Student: The target is a response regulatory domain-containing protein from Bacteroidota, possibly just one domain of it: MSNKDILVIDDSNTNLVLLESLFKSNGYRVSSSTNGREGLESVSKNIPDLIYLDLKMPEVDGFDFIKELRKNKDYKDIPVVILSAISDRETIIRSIELGVVEYLTKPLDIEKIIQLTKNILSR

The starting binder is a nanobody, numbered sequentially along its chain: QVQLQESGGGLVQAGGSLRLSCAAAGRTSSIYAVGWFRQAPGKEREFVGTMFLIIDVPYYADSVKGRFIISRDNAKNTVYLQMNSLKPEDTAVYYCAALGRTRYSGGGFNYWGQGTQVTVSS

Co-folded model of the target and the binder:
Amino acid sequence: MSNKDILVIDDSNTNLVLLESLFKSNGYRVSSSTNGREGLESVSKNIPDLIYLDLKMPEVDGFDFIKELRKNKDYKDIPVVILSAISDRETIIRSIELGVVEYLTKPLDIEKIIQLTKNILSR
Amino acid sequence: QVQLQESGGGLVQAGGSLRLSCAAAGRTSSIYAVGWFRQAPGKEREFVGTMFLIIDVPYYADSVKGRFIISRDNAKNTVYLQMNSLKPEDTAVYYCAALGRTRYSGGGFNYWGQGTQVTVSS
């Protein structure tokens, strides 16, 4: 049983249910948020060990979330993995420049997500 | 506390190939991605390609896709850029860069090599 906390931010209830079930069944504690503002609130209540972040969200998009996260010294080093339907090179490069540790495209590959999560959290 | 050293640049005829190396030293386990960039005289530095190191997934600029291949040798802490079917417009100084975990202030690639010249003659 892992003592690691994962935060999932995605505006799709279907994705949140899938990812919560996936991470819980693999022994992680999971919190979820439906938008960037809720995500920032969740981080302030409990600093996660890893964030999975959708880029395309209403109001506060994923890039705005990352920028706000990085302003706080207590949160600036939290690893962020992007899960996005967007696959163009400019968006991927911009994500790397903001310090994300991986970019995964939808549809979700559950085996790859678990492999990546174990690797990041073992570092 | 990561140091990067490019090598393998030189002069090559159009249609030819070169392989650049980016050797990493220091705290290499803190590196999440390695990127290749290039800058021709009088032009802005442009992205060539990158590799996320956890699952070894490469991404390339459209101008080099299908011609350039990024690979790595974990035993040597080295990332390679294999450049095939070279064109005169590929002439530039090529830089490798790394994204480290603890350098998020300002974002982006926070370690850079010195650059290596690639010249493609027509």

Which site are we looking at?

Tutor: It includes the target helix carrying Ile96, the strand around Glu102, the C-terminal helix and nearby loops. All structures and binding outcomes here are predictions, with no measurements behind them. The starting nanobody has no reliable bound pose. Each round tests a swap on the incumbent, the best design so far.

Student: Does Tyr104Ser, in CDR3, make the binder stick better?

Tutor: Yes, predicted binding improves greatly, and this becomes the incumbent. A pose emerges in which Ser104 only grazes target Lys76. Serine contributes so little contact that the gain may come from removing an obstructive ring.

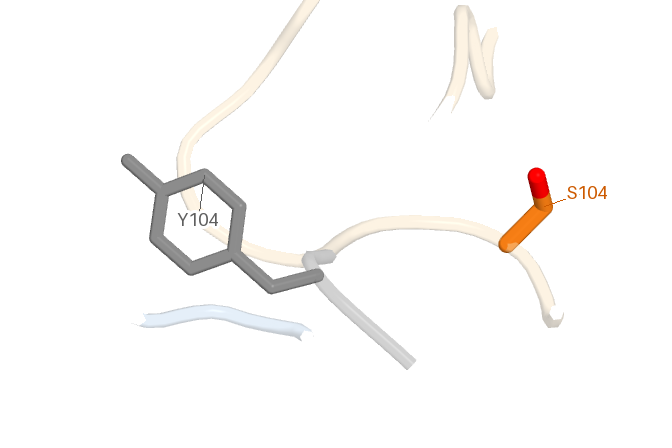
Tyr104Ser, with the old binder overlaid on the new pose, the old side chain gray and the new orange; target residues, otherwise blue, are too distant to draw. The close-ups each come from a single predicted structure, whose polar contacts are dashed; the description keeps to bonds found in a majority of the models.

Student: What happens if we go with Phe52Asn in CDR2?

Tutor: Predicted binding gets weaker. Phenylalanine lies against target Ile96, Val100, Val101 and Glu102. Asparagine instead hydrogen-bonds to Glu102 and the Val101 backbone, while contacts elsewhere rearrange. Those bonds apparently cannot replace a ring covering a largely hydrophobic patch.

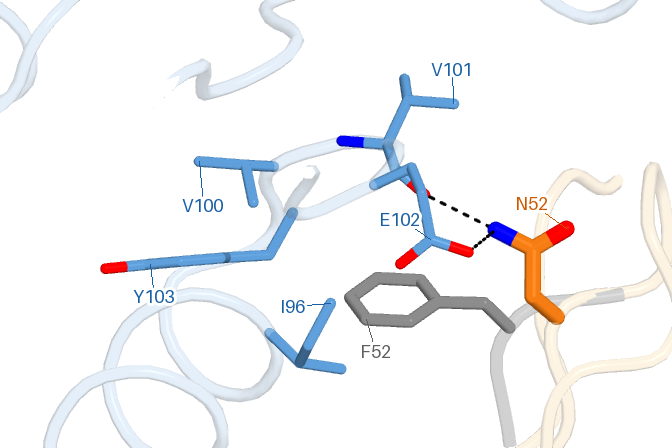
Phe52Asn beside target Ile96, Val100, Val101, Glu102 and Tyr103.

Student: Is binding enhanced by Pro58Thr?

Tutor: No, it is predicted to be essentially unaltered, so proline stays. Neither residue at this CDR2 position keeps contact with the target. Neighbouring Tyr59 gains a hydrogen bond to the backbone of target Tyr103, without evident benefit.

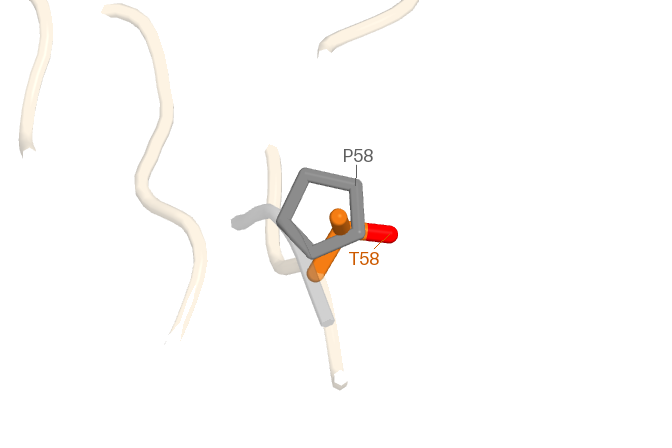
Pro58Thr, with no target residue near enough to draw.

Student: Does Ile31Val in CDR1 give a better grip?

Tutor: No, modelled binding stays roughly where it was, and Ile31 remains. Both residues hydrogen-bond to target Arg123 through their backbone, which probably explains why trimming the side chain matters little.

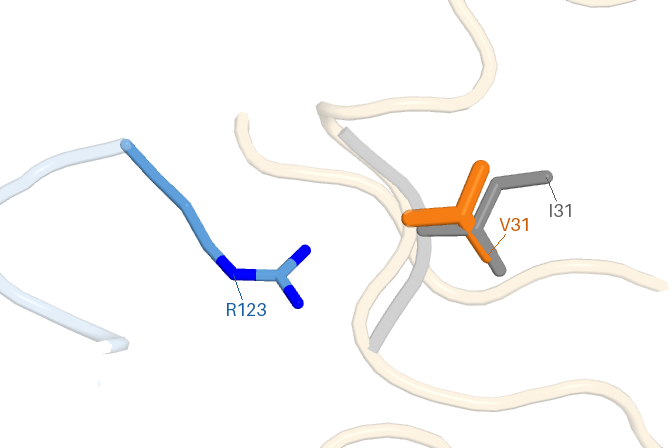
Ile31Val beside target Arg123.

Student: What does Gly107Trp in CDR3 do to binding?

Tutor: It is expected to weaken. Glycine only brushes target Arg70, Leu98 and Gly99, whereas tryptophan rests against Arg70, Asp77, Pro79 and Val101. Although other contacts also appear, binder Phe52 loses target Val100, and binder Ile54 loses Ile120 and Arg123. Accommodating the bulky ring seems to cost more valuable CDR2 packing.

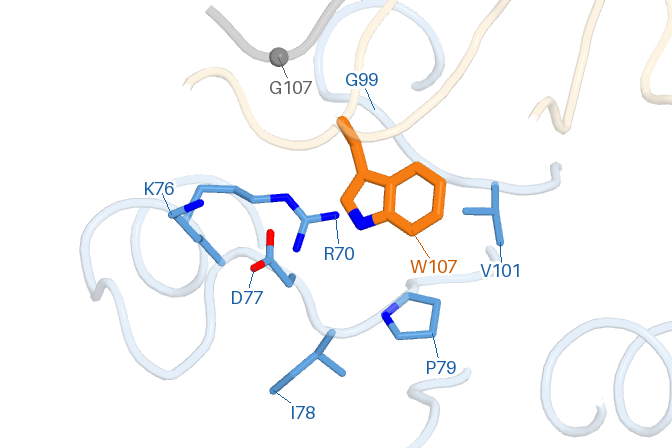
Gly107Trp, with the old binder overlaid on the new pose, near target Arg70, Asp77, Pro79 and Val101.

Student: Is binding enhanced by Gly108Ser, next along the loop?

Tutor: No, the prediction is essentially unaltered, so glycine stays. It skims target Glu97 and Gly99, while serine skims only Glu97. A small side chain appears to fit without adding anything useful.

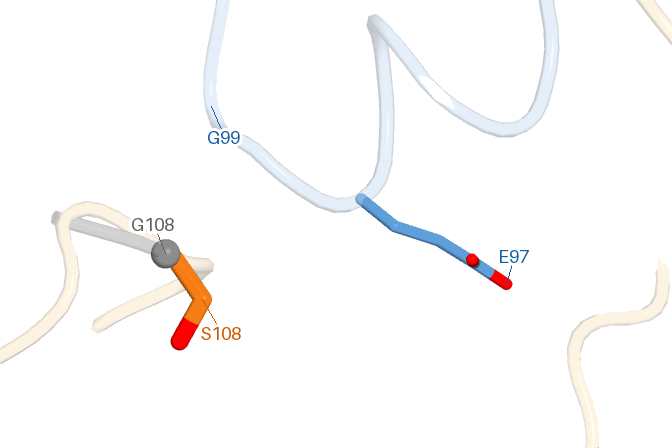
Gly108Ser beside target Glu97 and Gly99.

Student: Does Arg103Gly in CDR3 make the binder hold more tightly?

Tutor: No, predicted binding is far worse. Arginine lies against target Arg70 despite their like charges. Its backbone hydrogen-bonds to target Lys76 and Asp77, and its side chain to the backbones of Asp77 and Gly99. Glycine maintains none of this, suggesting that the loop loses an anchor.

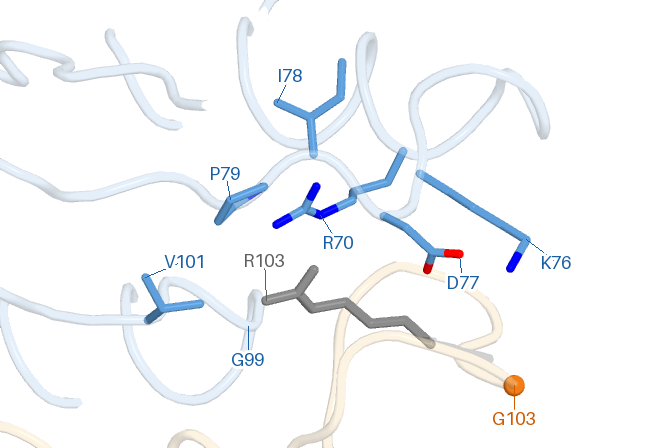
Arg103Gly near target Arg70, Lys76, Asp77 and Gly99.

Student: What happens with Arg101Tyr, also in CDR3?

Tutor: Computed binding gets much weaker. Arginine hydrogen-bonds to the backbone of target Arg123, and with tyrosine the binder can no longer be placed reliably. A rigid ring may be unable to reproduce arginine's flexible reach, though there is no dependable structure to show that.

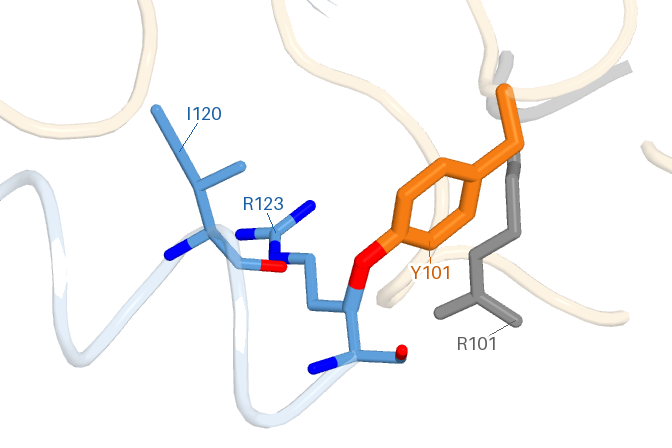
Arg101Tyr beside target Ile120 and Arg123.

Student: Is binding enhanced by the Tyr59Trp variant in CDR2?

Tutor: No, it is modelled as about the same, and tyrosine stays. Either ring sits against target Ile92 and Ile96, so tyrosine seems to cover this hydrophobic helix surface well enough already.

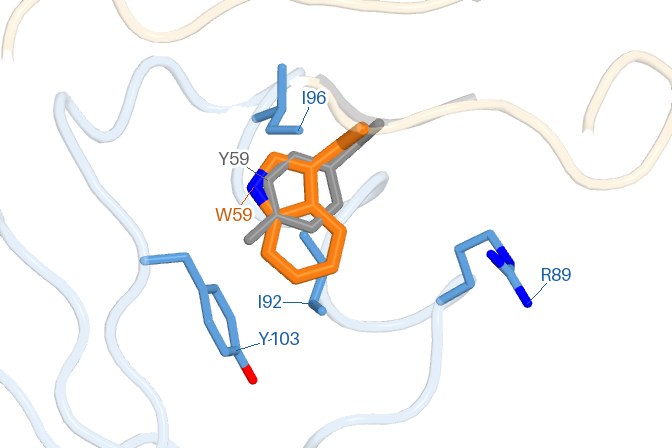
Tyr59Trp near target Arg89, Ile92, Ile96 and Tyr103.

Student: Does Arg103Ile help the binder stick?

Tutor: No, it makes predicted binding far worse. Isoleucine preserves the packing against target Arg70 and the backbone bonds to Lys76 and Asp77, and binder Gly108 even gains a backbone bond with target Glu97. Missing are arginine's side-chain hydrogen bonds to the target backbone at Asp77 and Gly99. Glycine lacks those too, which points to them as arginine's main contribution.

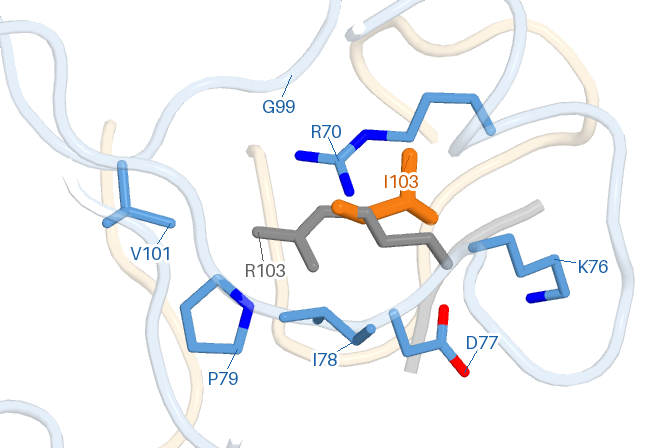
Arg103Ile near target Arg70, Lys76, Asp77 and Gly99.

Student: What happens if we choose Ile55Lys in CDR2?

Tutor: Modelled binding weakens. Isoleucine nestles against target Glu102 and Lys112. Lysine keeps the Glu102 contact but brings its positive charge close to Lys112, and that repulsion plausibly outweighs any attraction to the glutamate.

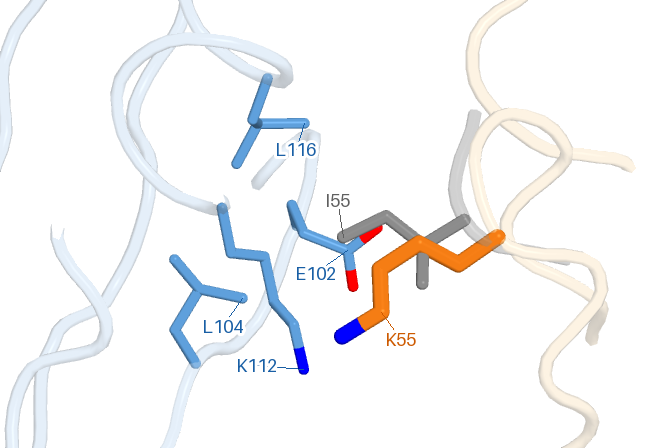
Ile55Lys near target Glu102, Leu104, Lys112 and Leu116.

Student: Is binding enhanced by Thr50Ile in CDR2?

Tutor: No, the prediction hardly moves, so threonine stays. Both residues contact target Ile96. Some packing appears elsewhere, including binder Ile55 against target Leu116, but binder Tyr59 loses Ile96. The gains and loss may offset each other.

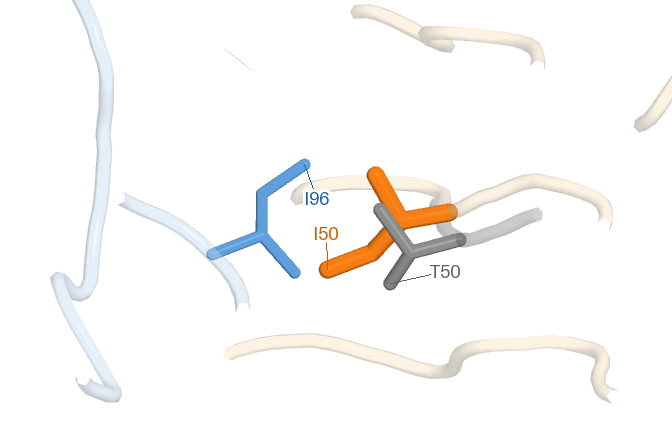
Thr50Ile beside target Ile96.

Student: Does Gly108Tyr make it stick better?

Tutor: No, expected binding is much worse. Glycine's light contact with target Glu97 and Gly99 gives way to a complex with no trustworthy pose. Since serine is tolerated here, the likely problem is too little room for a ring.

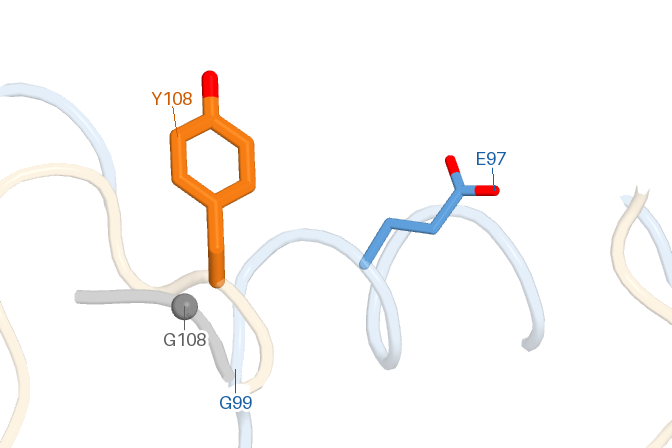
Gly108Tyr beside target Glu97 and Gly99.

Student: What happens to binding with Ala33Ser in CDR1?

Tutor: It is predicted to improve, and Ser33 joins Ser104 in the incumbent. Neither alanine nor serine steadily touches the target here. Binder Arg103 gains packing against target Asp77, but that also happens with Ile55Lys and Thr50Ile, so the contacts do not explain the improvement.

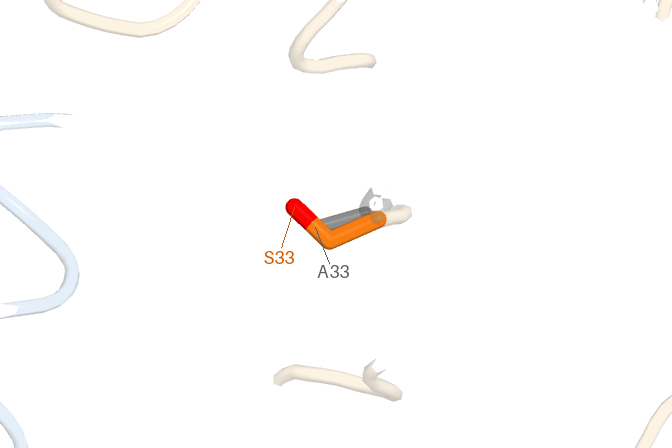
Ala33Ser, with no target residue near enough to draw.

Student: Is binding enhanced by Val57Thr in CDR2?

Tutor: Yes, predicted binding is enhanced, and the swap is carried forward. Valine has no lasting target contact, while threonine just reaches target Glu102. A similarly sized but more polar side chain may suit that acidic neighbour, although such faint contact is thin evidence.

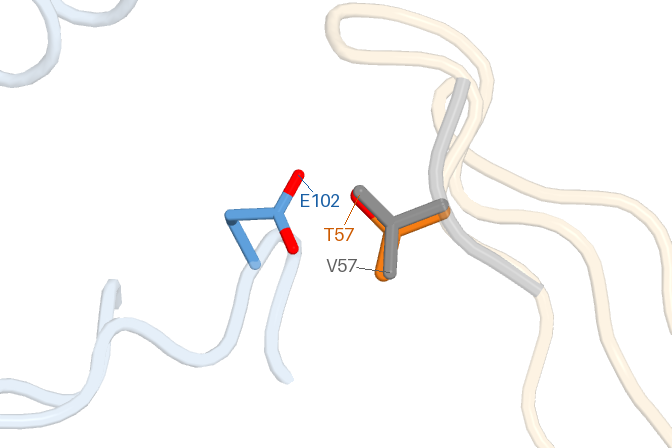
Val57Thr beside target Glu102.

Student: What happens if we go with Thr50Val?

Tutor: Computed binding is roughly unchanged, and the incumbent stands. Valine leans on target Ile96 as threonine does, so the hydroxyl seems dispensable. Binder Arg101 also loses its hydrogen bond to the target Arg123 backbone, which suggests that this bond alone does not explain the Arg101Tyr result.

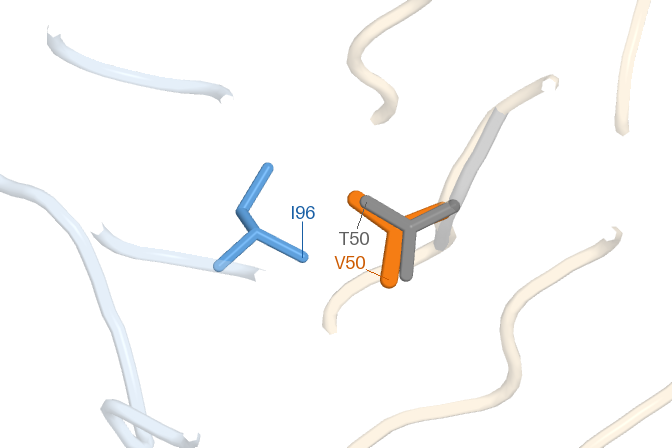
Thr50Val beside target Ile96.

Student: Which design is best overall?

Tutor: Tyr104Ser/Ala33Ser/Val57Thr is predicted to bind far better than the start, with moderate confidence in its interface. Its sequence is: QVQLQESGGGLVQAGGSLRLSCAAAGRTSSIYSVGWFRQAPGKEREFVGTMFLIIDTPYYADSVKGRFIISRDNAKNTVYLQMNSLKPEDTAVYYCAALGRTRSSGGGFNYWGQGTQVTVSS

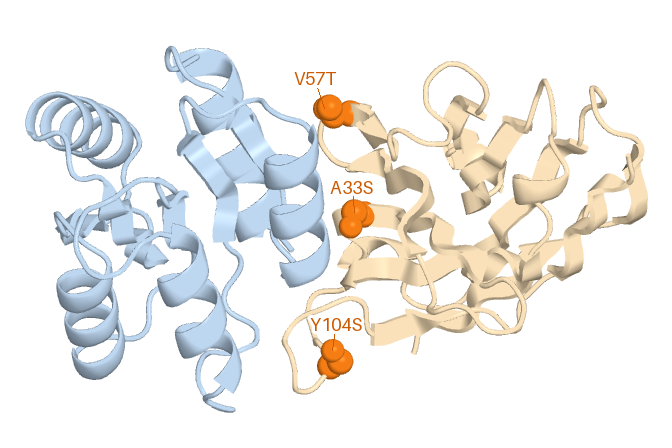
The final complex, with the target pale blue, the binder pale orange and the side chains changed from the start as orange spheres.

Student: So what does this target want from a binder?

Tutor: The predictions favor a hydrophobic centre with polar anchors around it. Binder Phe47, Thr50, Phe52, Tyr59 and Phe109 gather around target Ile96, while binder Tyr32, Ile54 and Ile55 cover the C-terminal helix. At the edges, binder Asp62 forms a salt bridge with target Arg89. Binder Ser29, Ile31 and Arg101 hydrogen-bond to target Arg123, and binder Arg103 to target Lys76, Asp77 and Gly99.

On the binder, they favor arginine at 101 and 103, aromatic rings at 52 and 59, a hydrophobic residue at 55, serine at 33 and 104, and threonine at 57. Positions 31, 50 and 58 tolerate the modest swaps tried. They argue against large rings at 104, 107 and 108, positive charge beside target Lys112, and trading the ring of binder Phe52 for hydrogen bonds.